# Reading a minibinder's interface with adenosylcobinamide kinase

The binder covers a patch of adenosylcobinamide kinase made of two largely nonpolar strands, the turn between them and neighboring loops. It is a helical minibinder of 81 residues. All structures and outcomes here are a model's predictions, plausible but untested by experiment.

Target sequence: MKLIIGGAFSGKEIYAEDHLSVLPIDCTPEEALKAPAISNLQNILRTLLERDENTDTFIEQLIEQNPNAVVICDEIGMGVVPLDPLERQWREATGRACCALAKSAETVIRVVCGIPVILKG

Starting binder: SGPREARLRAILLQIYNLFMEAMELARQQPGLDPKKVERNFVEYVMGNYGYSEAEAYEIHRLAGQAKDFEDFERLYKRRFN

Computed backbone of the complex, before any changes:
């Protein structure tokens, strides 16, 4: 598994296309379990929270069933802690997901204004 | 003062912190094209905050001129207000 993180519009998808030769796609939670490259992990987690489903269980399934995926996730939760309970849950779930994926991933890359930074691997 | 001003200040702080991080990373990686880094910054600012291309390039220029965040906020308000 390769994990690519960074802010929205930071160039994560372009990095995956140019350096990993994959085309990341927007996936449903179900599609992500089979997709070779996933562009929207944070949105998948939001969808699960809106369905009242467990995001940690989903991440365990993703690691087990799709261990070679390229996973792209927006970094969220910069600055002030949100007052909205769903936004707080989403911020926390995304952080836990990225931690769990980073432990399993062979490679972790952070993209800042198109600049790749290798954090692992 | 007020909620609108606080939201603008928070946005400008995020923009300025991104600019400073990108400049530091670019200094650490010789051979990066400064115009590509600038373009990616512009696309980030357009996509996340809805600025026009011309406005995002001007924001990049003001961030580069600023001595610190307070200076950036002052330069921004003079240019866009």
């Amino acid at each position: 598994m390769k994990l690519i993180i960074g802010g929205a519009f930071s160039g994560k998808e372009i990095y995956a296309e140019d350096h990993l030769s994959v085309l990341p796609i927007d996936c449903t939670p179900e599609e992500a379990l089979k997709a070779p490259a996933i562009s929207n992990l944070q949105n998948i987690l939001r969808t699960l929270l809106e369905r009242d489903e467990n995001t940690d269980t989903f991440i365990e399934q993703l690691i087990e069933q799709n261990p070679n995926a390229v996973v792209i996730c927006d970094e969220i939760g910069m600055g002030v802690v949100p007052l909205d309970p769903l936004e707080r849950q989403w911020r926390e779930a995304t952080g836990r997901a990225c931690c769990a994926l980073a432990k399993s991933a062979e490679t972790v890359i952070r993209v800042v204004c198109g600049i790749p930074v290798i954090l692992k691997g | 003062s007020g909620p609108r001003e606080a939201r603008l200040r928070a946005i400008l702080l995020q923009i300025y912190n991104l600019f400073m991080e990108a400049m530091e990373l670019a200094r650490q990686q010789p051979g990066l094209d400064p115009k590509k880094v600038e373009r990616n910054f512009v696309e980030y600012v357009m996509g996340n905050y809805g600025y026009s291309e011309a406005e995002a390039y001007e924001i990049h220029r003001l961030a580069g001129q600023a001595k610190d965040f307070e200076d950036f906020e002052r330069l921004y308000k003079r240019r866009f207000n």

At the start, binder helix 1 lies against the target's strands at Arg110, Val112, Ile115 and Val117, and against the turn at Cys113. Helix 2 runs past that turn to the target loop holding Gly7, Ala8 and Phe9. Each variant is made from, and compared with, the best design so far, called the incumbent. Edits carry forward only when their variant takes over.

## The Phe9 loop and the Cys113 turn

Binder Glu43, on helix 2, grazes target Phe9. What does E43I do?

Result: The edit is predicted to be helpful, and this variant becomes the incumbent. Ile43 also only grazes Phe9, so contacts do not explain the gain. A nonpolar side chain may suit the ring's surroundings better than a charge.

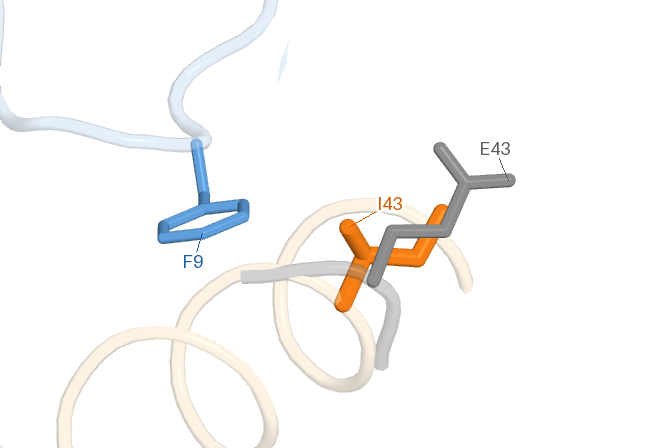
E43I beside target Phe9, with the old side chain gray, the new one orange and the target blue. Throughout, dashed lines are the polar contacts of just the one model drawn; the text counts only contacts that most of the models share.

Binder Leu18, on helix 1, rests against target Cys113. How does L18F fare?

Result: It is predicted to be tolerated, without gain, so the incumbent stays. Phe18 reaches Val112 as well as Cys113, but binder Asn40, Phe41 and Tyr44 lose contact with target Gly114, Cys113 and Gly7, respectively. These changes may cancel.

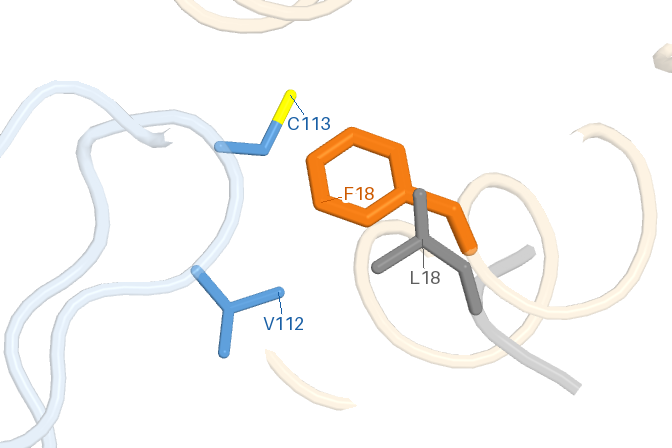
L18F with target Val112 and Cys113.

## The strands and their surroundings

Binder Gln14 skims target Met78 and Gly79, while Glu21 forms a salt bridge with target Arg110 and touches Val112. Binder Val37 meets target Ile115, and Asn48 hydrogen-bonds to the backbone of target Ala8. What follows from Q14S+E21L+V37M+N48L?

Result: The combination is predicted to be severely damaging. The binder cannot be placed reliably on the target. Removing both the salt bridge and the hydrogen bond is a plausible cause, though no single edit can be blamed.

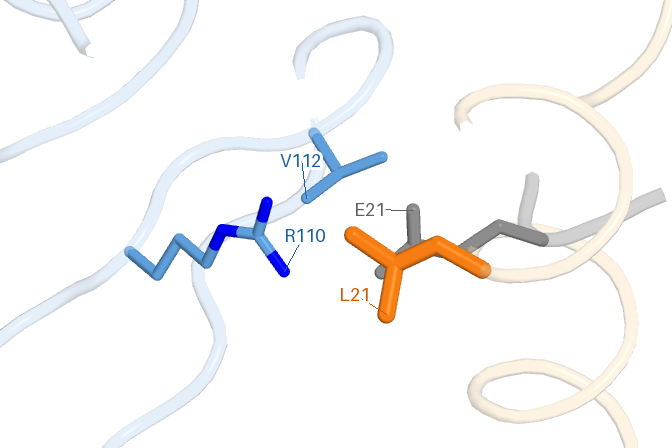
E21L with target Arg110 and Val112.

What if binder Glu21, the partner of target Arg110 and Val112, changes alone through E21F?

Result: This is predicted to be harmful. Phe21 still touches Val112, but the salt bridge disappears, as does the hydrogen bond from binder Asn40 to the target Cys113 backbone. Nonpolar contact apparently cannot replace the charge pairing.

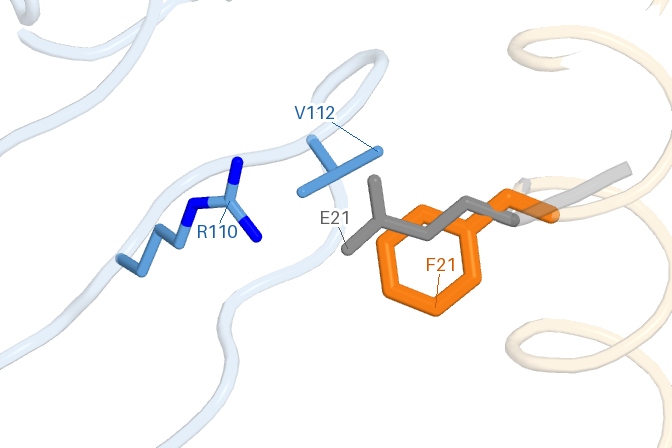
E21F with target Arg110 and Val112.

Binder Leu25, on helix 1, lies across target Val112, Ile115 and Val117. How does L25V compare?

Result: The swap is predicted to be very harmful. Val25 keeps Ile115 and Val117 but loses Val112. Valine is probably too short to span this hydrophobic patch, and it also favors helices less than leucine does.

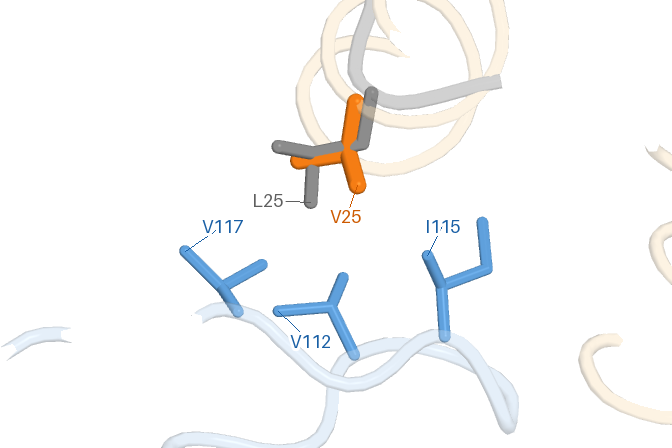
L25V with target Val112, Ile115 and Val117.

Binder His60, on helix 3, has no lasting contact with the target. What is the effect of H60Y?

Result: H60Y is predicted to be harmless, and the incumbent stands. Tyr60 does not engage the target either, which likely explains the lack of change.

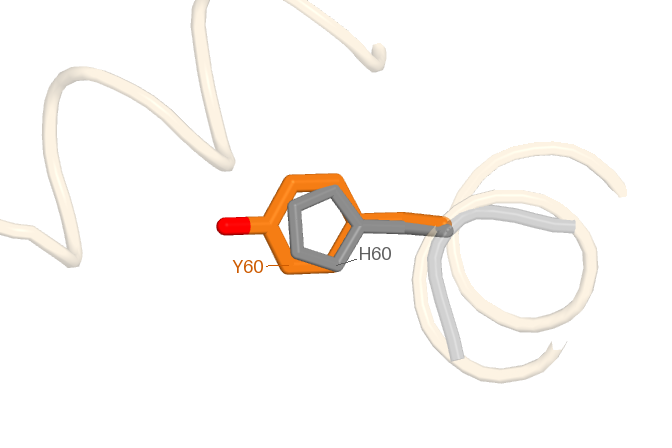
H60Y, with no target residue near enough to draw.

Back at binder Leu25, over target Val112, Ile115 and Val117, what does L25D do?

Result: Aspartate here is predicted to be severely damaging, and no dependable bound arrangement emerges. Burying a short, charged side chain among nonpolar ones is probably costly, since it gives up water and gains no partner.

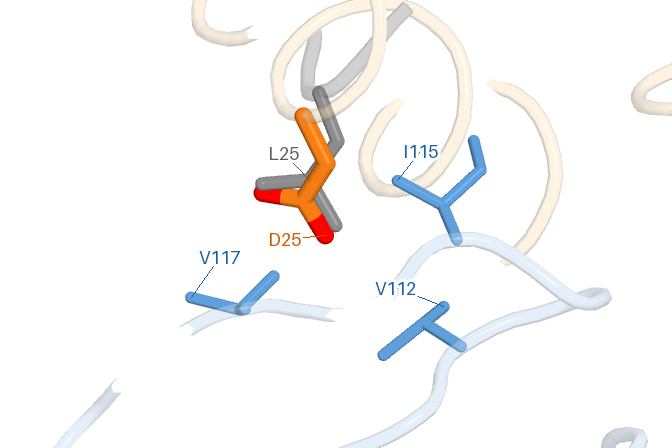
L25D with target Val112, Ile115 and Val117.

Binder Gln14 sits by target Met78, Glu21 pairs with target Arg110, Leu25 covers the strands and Asn48 bonds to target Ala8. How does Q14H+E21H+L25M+N48K fare?

Result: Together these edits are predicted to be very harmful. The binder's position becomes uncertain, so new contacts cannot be read. Disturbing several anchors at once may be responsible, but their shares cannot be separated.

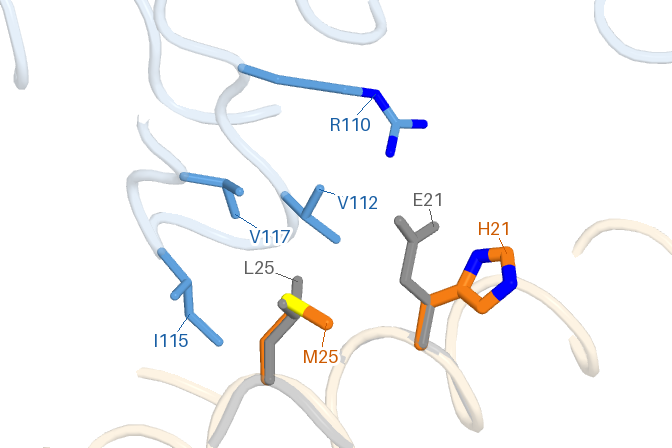
L25M+E21H laid onto the earlier design's pose, with target Arg110, Val112, Ile115 and Val117.

Binder Ala22, on helix 1, sits against target Cys113. What comes of A22S?

Result: Serine is predicted to be tolerated, leaving the incumbent in place. Ser22 keeps the Cys113 contact, presumably because it is nearly as small as alanine.

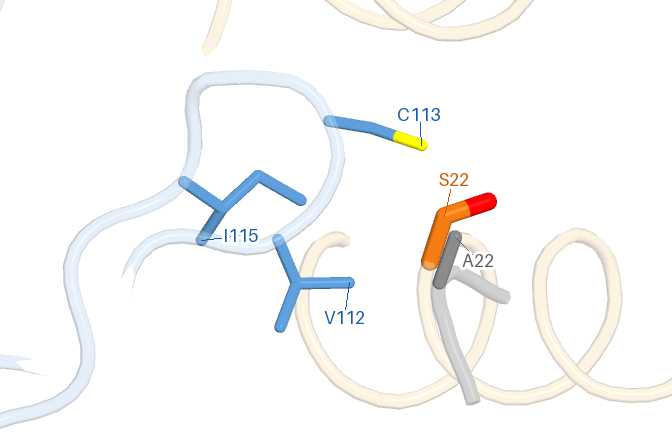
A22S with target Val112, Cys113 and Ile115.

## The Met78 and Phe9 loops

Binder Gln14, on helix 1, only brushes target Met78 and Gly79. What does Q14R change?

Result: The edit is predicted to be harmless but no improvement, and is not kept. Arg14 leans on Met78 and hydrogen-bonds to its backbone. The cost of restraining a long, flexible side chain may offset these contacts.

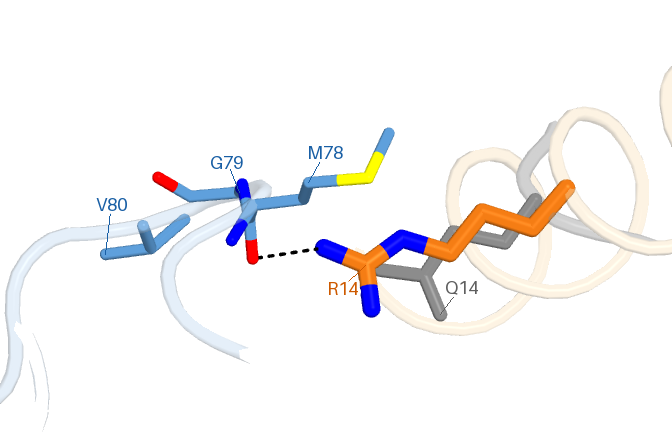
Q14R with target Met78, Gly79 and Val80.

In the incumbent, Tyr44 on helix 2 lies against target Gly7 and Ala8. How does Y44A turn out?

Result: It is predicted to be advantageous, and joins E43I in a new incumbent. Ala44 gives up those contacts and just brushes Phe9, so contacts alone do not account for the gain. Perhaps the bulky ring hindered the helix from settling against the loop.

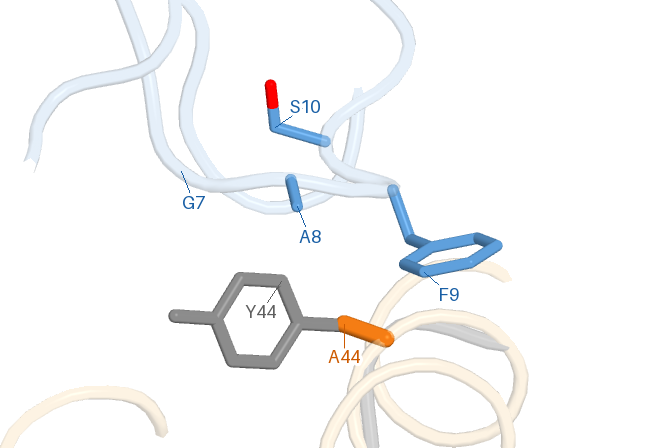
Y44A with target Gly7, Ala8, Phe9 and Ser10.

Binder Gly47, one helical turn along, makes glancing contact with target Phe9. What about G47I?

Result: This edit is predicted to be highly damaging. Ile47 presses on Phe9 and binder Gln14 gains contact with target Met78, but binder Asn40 loses target Gly114. The added bulk may shift the binder out of its preferred position.

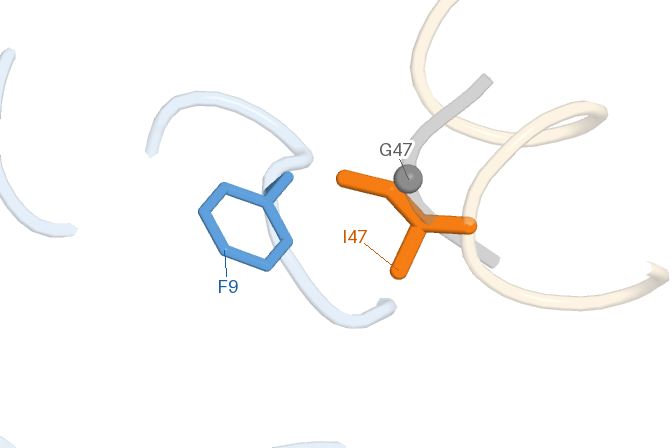
G47I with target Phe9.

Binder Asn48, on helix 2, touches target Ala8 and hydrogen-bonds to its backbone. What does N48L do alone?

Result: Leucine is predicted to be harmful here. It contacts Phe9 instead, and its side chain cannot form hydrogen bonds. The lost bond probably helped hold helix 2 against the loop.

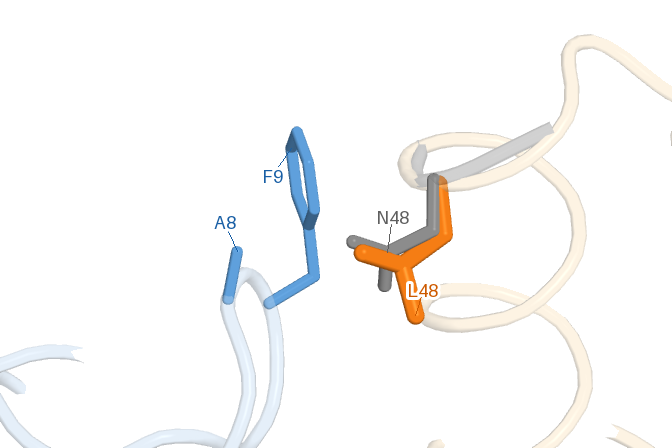
N48L with target Ala8 and Phe9.

## Around Cys113, Ile115 and beyond

Binder Asn40 hydrogen-bonds to the target Cys113 backbone and touches Gly114. Binder Phe41 also meets Cys113, Val37 meets target Ile115, and Glu21 pairs with target Arg110. How does E21I+V37Y+N40E+F41Y compare?

Result: The set is predicted to be very harmful. Ile21 scarcely reaches Val112, and Tyr37 only skims Cys113 and Ile115. Glu40 and Tyr41 touch Cys113, but the salt bridge and backbone hydrogen bond are gone. Lost polar contacts and looser packing may both contribute.

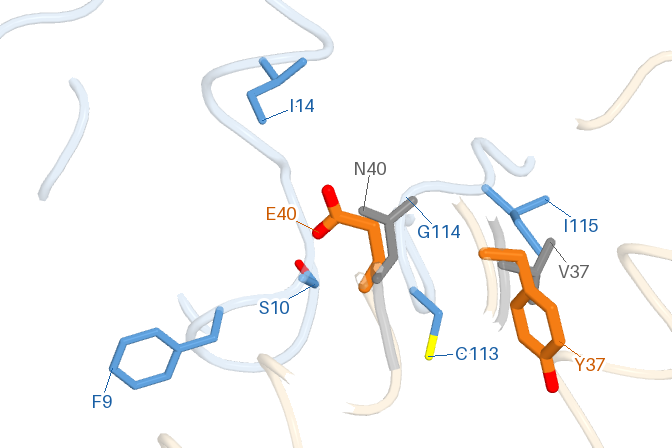
N40E+V37Y with target residues including Phe9, Cys113, Gly114 and Ile115.

Binder Gln14 grazes target Met78 and Gly79. Binder Ala26, on helix 1, grazes target Ile115, on which Leu32 of the binder's loop rests, while Asn40 bonds to the target Cys113 backbone. What follows from Q14N+A26L+L32Q+N40R?

Result: This variant is predicted to be advantageous and becomes the incumbent. Leu26 and Gln32 both lie against Ile115, while Asn14 remains peripheral. Arg40 still touches Cys113 but hydrogen-bonds to the backbone of Phe9, against which binder Ile43 and Asn48 now settle. Fuller coverage of Ile115 and Phe9 may explain the gain, though no edit is tested alone.

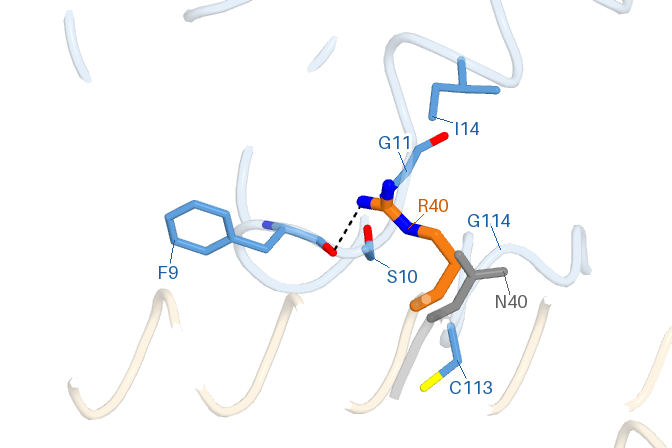
N40R with target Phe9, Ser10, Gly11, Ile14, Cys113 and Gly114.

Binder Ala54, on helix 3, makes no consistent target contact. What does A54K do?

Result: It is predicted to be tolerated, and the incumbent is unchanged. Lys54 likewise finds no steady partner, probably because it lies outside the interface.

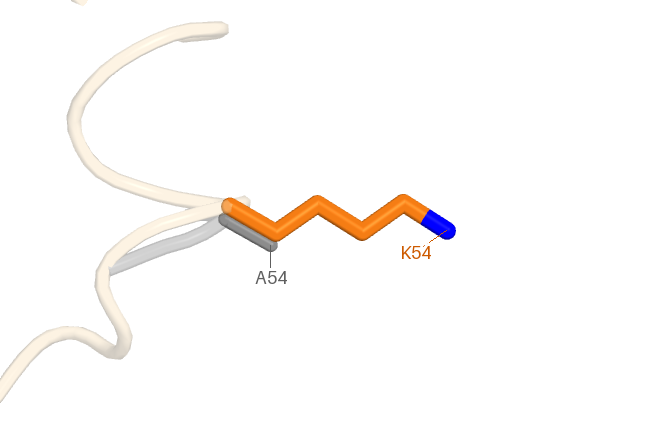
A54K, with no target residue near enough to draw.

## The whole interface

The best design carries Q14N+A26L+L32Q+N40R+E43I+Y44A. It is predicted to be far better than the start, with a confidently modelled interface.

Final binder: SGPREARLRAILLNIYNLFMEAMELLRQQPGQDPKKVERRFVIAVMGNYGYSEAEAYEIHRLAGQAKDFEDFERLYKRRFN

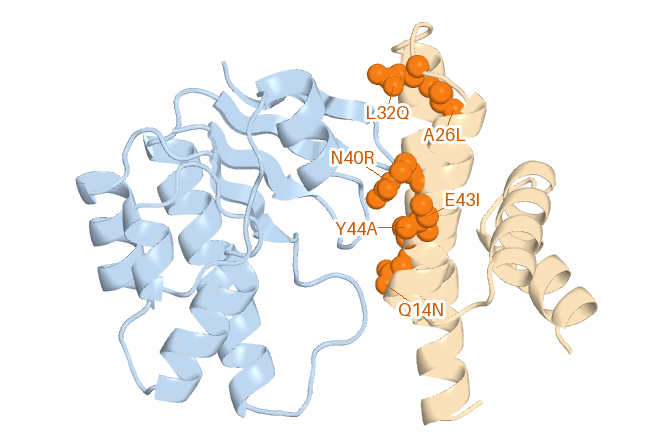
The final complex, with the target pale blue, the binder pale orange and side chains that differ from the start as orange spheres.

On the target's strands, the predictions favor leucine at binder position 25, spanning Val112, Ile115 and Val117, and glutamate at 21, paired with Arg110. In the best design, binder Leu26, Gln32 and Val37 surround target Ile115, and Gln29 bonds to the target Pro116 backbone. Binder Leu18, Ala22 and Phe41 cover target Cys113.

Along the target's Phe9 loop, the predictions favor nonpolar isoleucine at binder position 43, small residues at 44 and 47, and asparagine at 48 for its backbone hydrogen bond. Arg40 also bonds to this loop, though it, like Leu26 and Gln32, is supported only as part of a group.

They disfavor a shorter or negatively charged residue at 25, bulk at 47, and trading the polar contacts at 21 or 48 for hydrophobic ones. The helix 3 edits make little predicted difference, and added contacts alone, as with Phe18 or Arg14, do not ensure a better design.